# Exploring a minibinder for N-(5'-phosphoribosyl)anthranilate isomerase

The target is N-(5'-phosphoribosyl)anthranilate isomerase from Bacteroidota.

Target sequence: MKRVKVCGLKEPPNLVEVSRLGVDFLGFIFYPPSPRCMVLERLPETTRQALEPLPVERVGVFVNARIPEVLEKIAPFQLNCVQLHGEESPEYCAELKRVWPPLKIIKAFRIDASFDFSLTKPYETHCTLFLFDTRSKAYGGSGRTFDWALLENYRGQTPFLLSGGLGPENLEALKNFHHPRLAGYDLNSRFETEPGIKDVPRLERFLKELLSS

Starting binder: MEIEFDDSEYKKAGLKVSAKLKNGKLYLNIKTSDRSYEFVRPVKDEEEAKESMEIILKHFIELVESRNQ

Backbone model:
Amino acid sequence: MKRVKVCGLKEPPNLVEVSRLGVDFLGFIFYPPSPRCMVLERLPETTRQALEPLPVERVGVFVNARIPEVLEKIAPFQLNCVQLHGEESPEYCAELKRVWPPLKIIKAFRIDASFDFSLTKPYETHCTLFLFDTRSKAYGGSGRTFDWALLENYRGQTPFLLSGGLGPENLEALKNFHHPRLAGYDLNSRFETEPGIKDVPRLERFLKELLSS
Amino acid sequence: MEIEFDDSEYKKAGLKVSAKLKNGKLYLNIKTSDRSYEFVRPVKDEEEAKESMEIILKHFIELVESRNQ
């Protein structure tokens, strides 16, 4: 069964609503330049209580952060996972696992026509998942078709989340996209009323369509 | 139970550190000049707790040194 990550969650009432849709991951962005950056110092106690009985995992998203900056977010946000969306090396991933062994790592790669998938191999021993961000300017005639055809070149063992502008406009293409390592989808900006505020009815409708096949 | 350790290197870097081992968990508190950090993680025994502390604190020394440059 494909898994769902919803990223860019900022507001406690909104993220609690999203958590009740049966999604697998809640993403919190800790990158100040992002308009979706989490500004709270911690999840409110009522939010933590609402999430506790749910099987949803919390994912902190970072871009080139120092390890102490990652560590300080774990307890206040009850993180199960971190997503590394910058140029973090395999050695950075190994060290993070050494410092905090229970933490799961998602390494994100930005995919374009020039991407060399062999670059993913050194990460496989440290990461539970990859995320392939297909929000690339290098689209061919049909940009979505071109980007996803590139993923046929990924022959690694680590499962991945497909990311990059996923929404209702590419629902049929998503339902027809198959890859042996595709573990699920990362949803963000196409499901917002404003940055960091998810449109829960739109999300719910999309998930019912996407996961019903 | 308080964990005994040599804190001289941490003090030179401007860190105040305390650590407890309780019910299979390391409780590590680190104070810098402007912040306090609290970490709680599971550990098997005191040896793993001390190894974990040393690794975490090395990164904090590096962080503090990078901010002072």

Every structure here is a computed model, and every binding outcome is predicted rather than measured.

## Step 1: Binder position 67

Which way does binding move with Arg67 to Phe? Sharply downward, the prediction says. Arg67, on the binder's second helix, forms a salt bridge with the target's Glu69. Phenylalanine has no charge to offer that carboxylate, which may be why the variant cannot be placed reliably on the target. The starting sequence remains the working design.

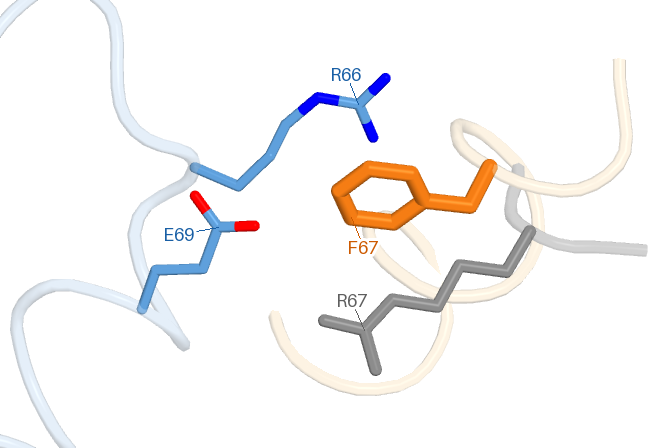
Arg67 to Phe overlaid on the earlier pose, with the old side chain gray, the new one orange, and target Arg66 and Glu69 blue. Only one of the repeated predictions is pictured each time, with dashes for its possible hydrogen bonds; the description keeps to bonds found in a majority of the models.

## Step 2: Binder position 55

Does Ile55 to Gln make a stronger binder or a weaker one? A weaker one is predicted. Ile55, also on the second helix, rests against target Arg98 and Val99. With glutamine the binding mode becomes uncertain, plausibly because a polar amide suits this nonpolar contact poorly. The replacement is dropped.

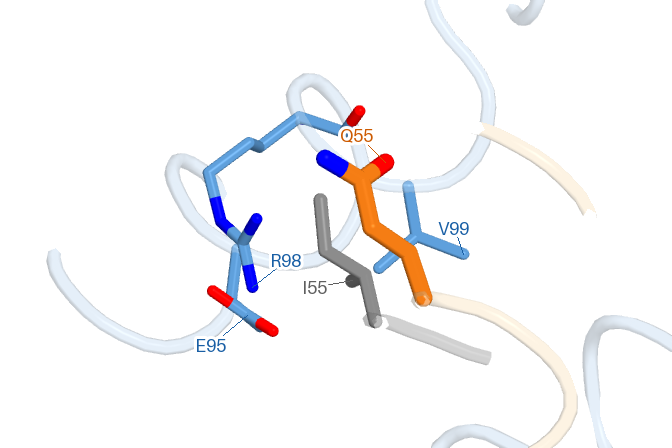
Ile55 to Gln, beside target Glu95, Arg98 and Val99.

## Step 3: Binder positions 39 and 41

How do Phe39 to Arg and Arg41 to Tyr fare together? The pair is expected to underperform the working design. On the binder's third strand, Phe39 touches target Leu71 and Trp100, while Arg41 lies against target Trp100 and Pro101 and hydrogen-bonds to the Val99 backbone. The variant has no dependable pose and is set aside. Charge in a hydrophobic patch could be costly, but so could losing that hydrogen bond.

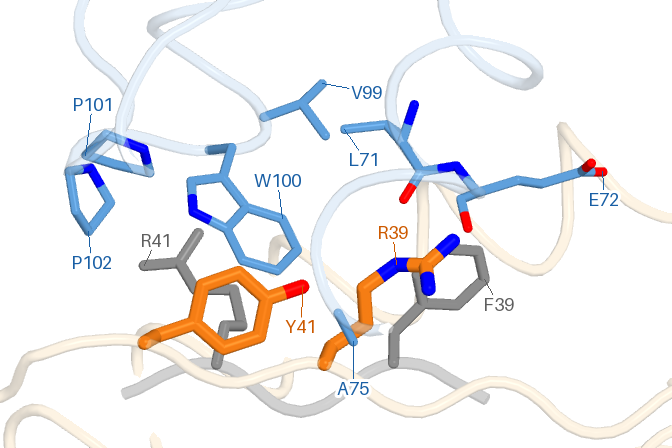
Phe39 to Arg and Arg41 to Tyr, with target residues including Leu71, Val99, Trp100 and Pro101.

## Step 4: Binder position 63

What's the verdict on Leu63 to Met? No real change in predicted binding. Both side chains reach from the second helix to target Pro68, suggesting that either nonpolar chain can cover the proline ring. The working design keeps leucine.

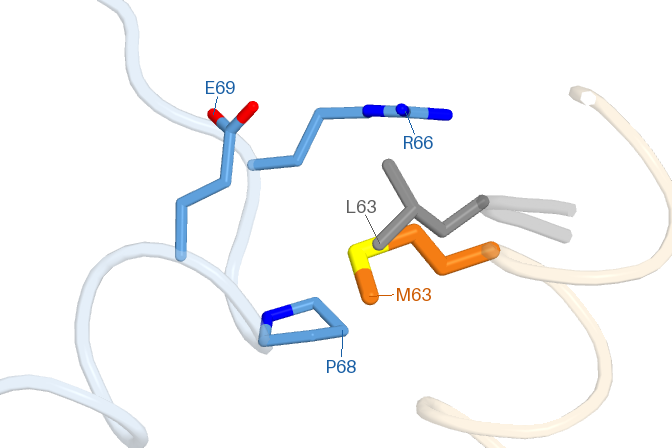
Leu63 to Met, near target Arg66, Pro68 and Glu69.

## Step 5: Binder position 56

Does Ile56 to Leu disrupt association with the target? No, modelled association improves. This helix position keeps its contacts with target Leu71 and Trp100 and adds Val99, so moving the side chain's branch outward seems to improve the fit. Salt bridges also appear from binder Glu62 to target Arg66 and from binder Arg67 to target Glu72. Leu56 joins the working design.

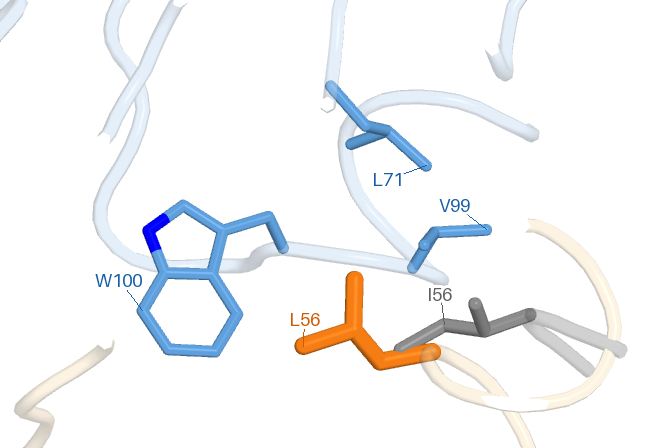
Ile56 to Leu, among target Leu71, Val99 and Trp100.

## Step 6: Binder position 63

Tighter or looser after Leu63 to His? Much looser, by prediction. Leu63 now lies against target Pro68 and Glu72, whereas the histidine variant finds no convincing placement. Since methionine is tolerated, the trouble may be histidine's polar, rigid ring. Leucine stays.

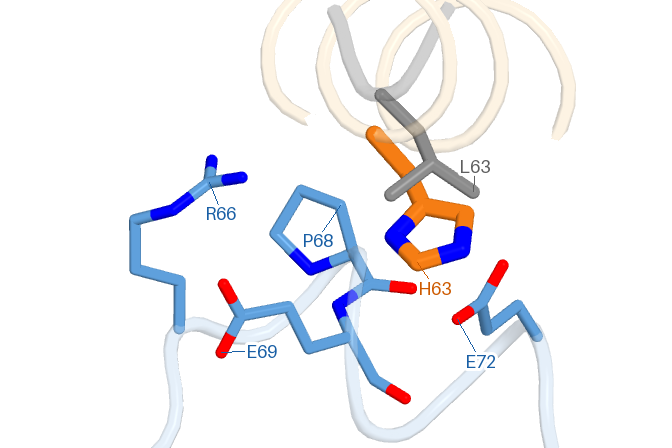
Leu63 to His overlaid on the earlier pose, with target Arg66, Pro68, Glu69 and Glu72.

## Step 7: Binder positions 52 and 67

Where does binding go with Ser52 to Gln plus Arg67 to Glu? Predicted binding falls steeply. On the second helix, Ser52 only grazes target Trp100, while Arg67 pairs with target Glu72. Reversing that charge probably brings repulsion, although the pose is unresolved and Gln52 may contribute. Neither replacement is kept.

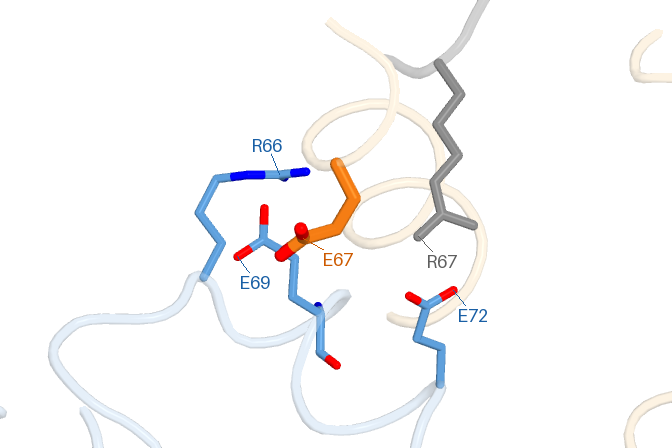
Arg67 to Glu overlaid on the earlier pose, facing target Arg66, Glu69 and Glu72.

## Step 8: Binder position 37

Is the Tyr37 to Arg variant a stronger or weaker binder? Weaker, in the model. Tyr37, on the third strand, leans on target Glu72 and Pro76. Arginine gains a salt bridge to Glu72 but lets go of Pro76. Despite some new packing elsewhere, binder Glu62 and Arg67 both lose their salt bridges, perhaps partly because the two arginines compete for Glu72. Tyrosine is retained.

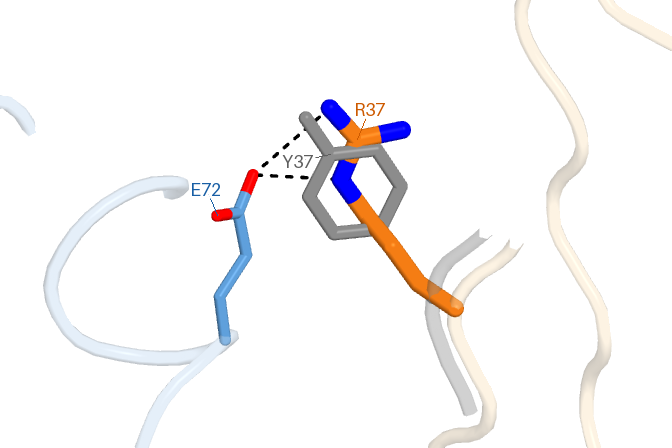
Tyr37 to Arg beside target Glu72, with the old binder overlaid on the new pose.

## Step 9: Binder position 55

How does Ile55 to Leu compare with the working design? It is predicted to outperform it by a wide margin. Leucine touches the same target residues, Arg98 and Val99, and binder Leu63 picks up target Glu69. These contacts hardly explain so large a gain, though leucine's greater preference for helices may help. Leu55 is carried forward.

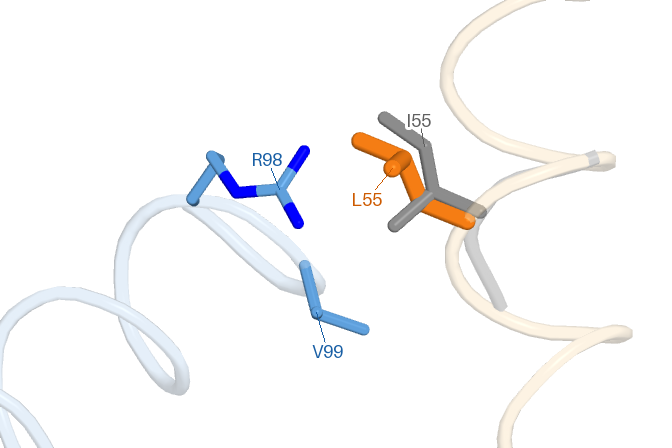
Ile55 to Leu, against target Arg98 and Val99.

## Step 10: Binder positions 39 and 59

What's the verdict on Phe39 to Tyr with His59 to Tyr? Favorable: stronger predicted binding. On the strand, Tyr39 keeps phenylalanine's contacts with target Ile74 and Trp100, adds Ala75, and hydrogen-bonds to the backbone of Leu71 and Glu72.

On the helix, Tyr59 preserves histidine's contacts with target Ile67, Pro68, Leu71 and Val99 and its hydrogen bond to Glu95, and now packs against that glutamate too. The new hydroxyl at 39 and the larger ring at 59 could each help, but their effects cannot be separated. Both enter the working design.

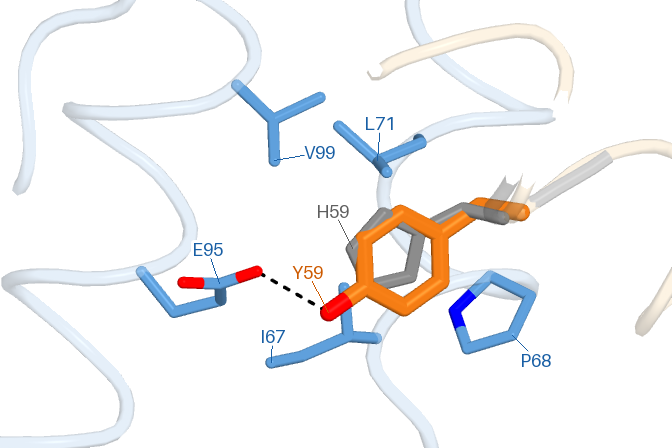
His59 to Tyr, surrounded by target Ile67, Pro68, Leu71, Glu95 and Val99.

## Step 11: Binder position 37

Does Tyr37 to Phe disrupt association? No, it is computed to be about the same. The ring still covers target Glu72 and Pro76, although its hydrogen bond to Glu72 disappears, as does binder Tyr39's bond to that residue's backbone. The ring apparently matters more here than the hydroxyl. Tyr37 stays.

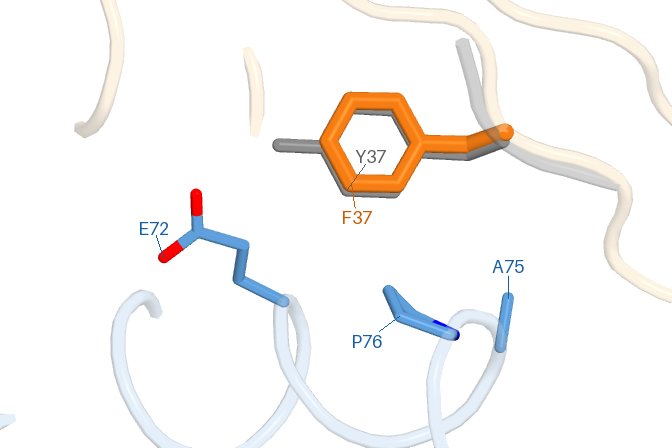
Tyr37 to Phe, near target Glu72, Ala75 and Pro76.

## Step 12: Binder positions 37 and 41

Tighter or looser with Tyr37 to His and Arg41 to Glu? Far looser is the prediction. In the working design, Tyr37 engages target Glu72 and Pro76, and Arg41 lies along the target's Trp100, Pro101 and Pro102 loop. The smaller replacements may cover these surfaces poorly, but no trustworthy pose emerges and neither can be singled out. Both are discarded.

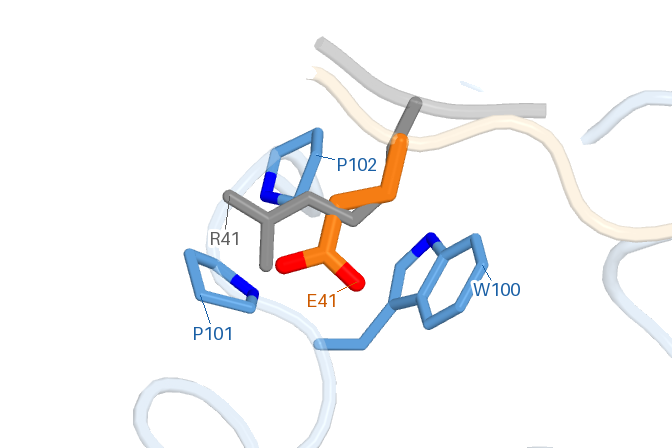
Arg41 to Glu, beside target Trp100, Pro101 and Pro102.

## Step 13: Binder positions 52 and 56

Which way do Ser52 to Tyr and Leu56 to Phe push binding? Downward, in the prediction. Ser52 only brushes the target, while Tyr52 reaches its Pro101. Phe56 keeps target Leu71 and Trp100 but loses Val99, the contact leucine adds in step 5. The ring may fit less well, though Tyr52 could also be responsible. The working design is unchanged.

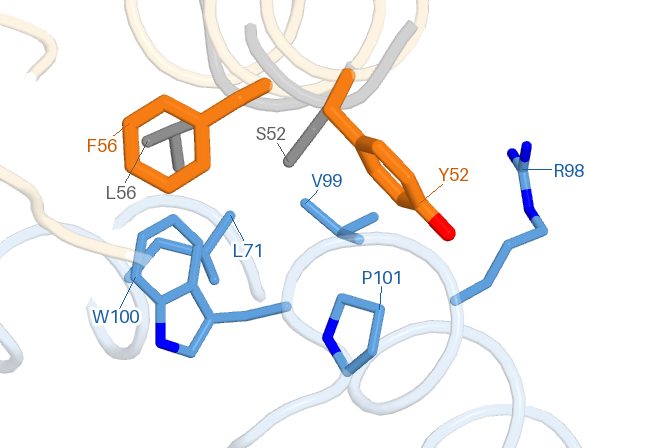
Ser52 to Tyr and Leu56 to Phe, with target Leu71 and Arg98 through Pro101.

## Step 14: Binder position 41

Does Arg41 to Val give a stronger binder or a weaker one? The model gives a weaker one. Valine still meets target Trp100 and Pro102 but misses Pro101. Arginine's long side chain probably serves as a packing surface across this loop, and it is kept.

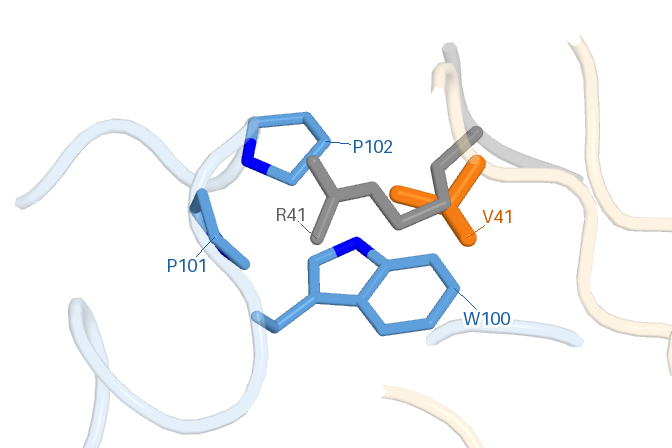
Arg41 to Val, alongside target Trp100, Pro101 and Pro102.

## Step 15: Binder positions 56 and 67

How does Leu56 to Asp with Arg67 to Ile measure up? It is expected to fall far short of the working design. Leu56 nestles among target Leu71, Val99 and Trp100, and Arg67 pairs with target Glu72. The variant's placement is unclear, but burying a carboxylate and removing a salt bridge are both plausible costs. Neither replacement survives.

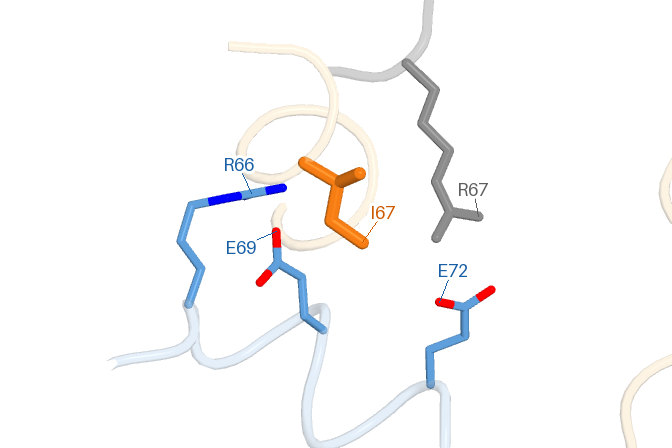
Arg67 to Ile overlaid on the earlier pose, near target Arg66, Glu69 and Glu72.

## Step 16: Binder position 57

What's the verdict on Leu57 to Ala? Unfavorable: much weaker predicted binding. Neither side chain touches the target consistently, so direct contact offers no explanation. Elsewhere, some contacts form while others break, including binder Tyr37 with target Pro76 and binder Arg41 with target Pro101. Leu57 may brace the second helix within the binder's own fold, and it stays.

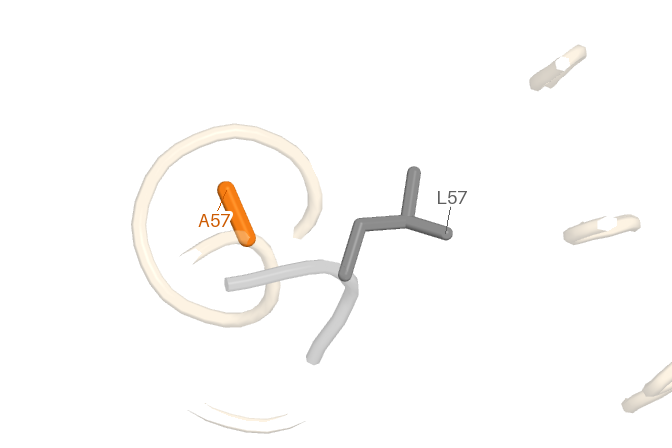
Leu57 to Ala, with no target residue near enough to draw.

## Step 17: Binder positions 39 and 40

Do Tyr39 to Met and Val40 to Tyr disrupt association? Yes, severely in the model, and the binder shifts on the target. Met39 lacks tyrosine's hydrogen bonds to the target backbone and trades Ile74 and Ala75 for Pro101 and Pro102, keeping Trp100. Its strand neighbor at 40 scarcely meets the target before or after. Losing the Tyr39 anchor is a likely cause, though it is not tested alone. Both replacements are dropped.

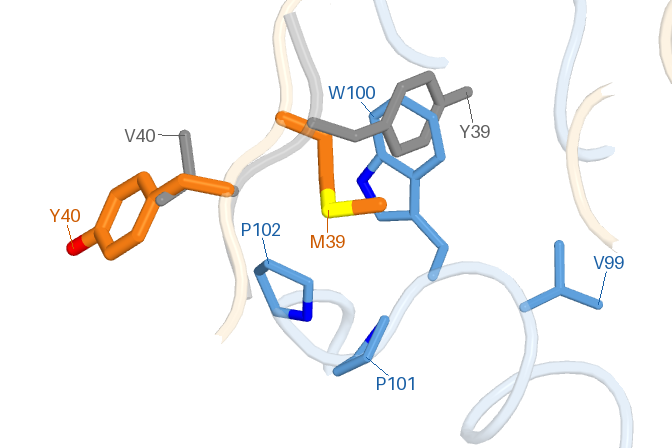
Tyr39 to Met and Val40 to Tyr near target Val99 through Pro102, with the old binder overlaid on the new pose.

## What this target wants from a binder

The best design comes from step 10 and combines Phe39 to Tyr, Ile55 to Leu, Ile56 to Leu and His59 to Tyr. It has a confidently modelled interface and is predicted to bind far better than the starting design.

Final binder: MEIEFDDSEYKKAGLKVSAKLKNGKLYLNIKTSDRSYEYVRPVKDEEEAKESMELLLKYFIELVESRNQ

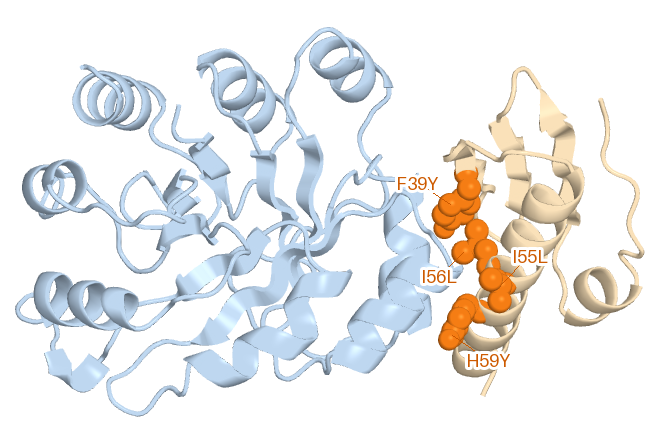
The final complex, with the target pale blue, the binder pale orange and the side chains that differ from the start as orange spheres.

The predictions favor close nonpolar packing around the target's Leu71, Val99 and Trp100. Leucine beats isoleucine at binder positions 55 and 56, and tyrosines at 39 and 59, favored as a pair, combine ring packing with hydrogen bonds. Around that center, the binder does best with tyrosine or phenylalanine at 37, a long arginine at 41, and leucine or methionine at 63.

At the edges, the models favor complementary charges: binder Arg67 pairs with target Glu72, binder Arg35 with target Glu41 and Glu72, and binder Glu62 with target Arg66, although positions 35 and 62 are never varied. The predictions argue against removing the positive charge at 67, putting polar side chains at 55 or 63, and trading the ring at 37 for another arginine. They also favor keeping the binder's Leu57, even though it has no lasting contact with the target.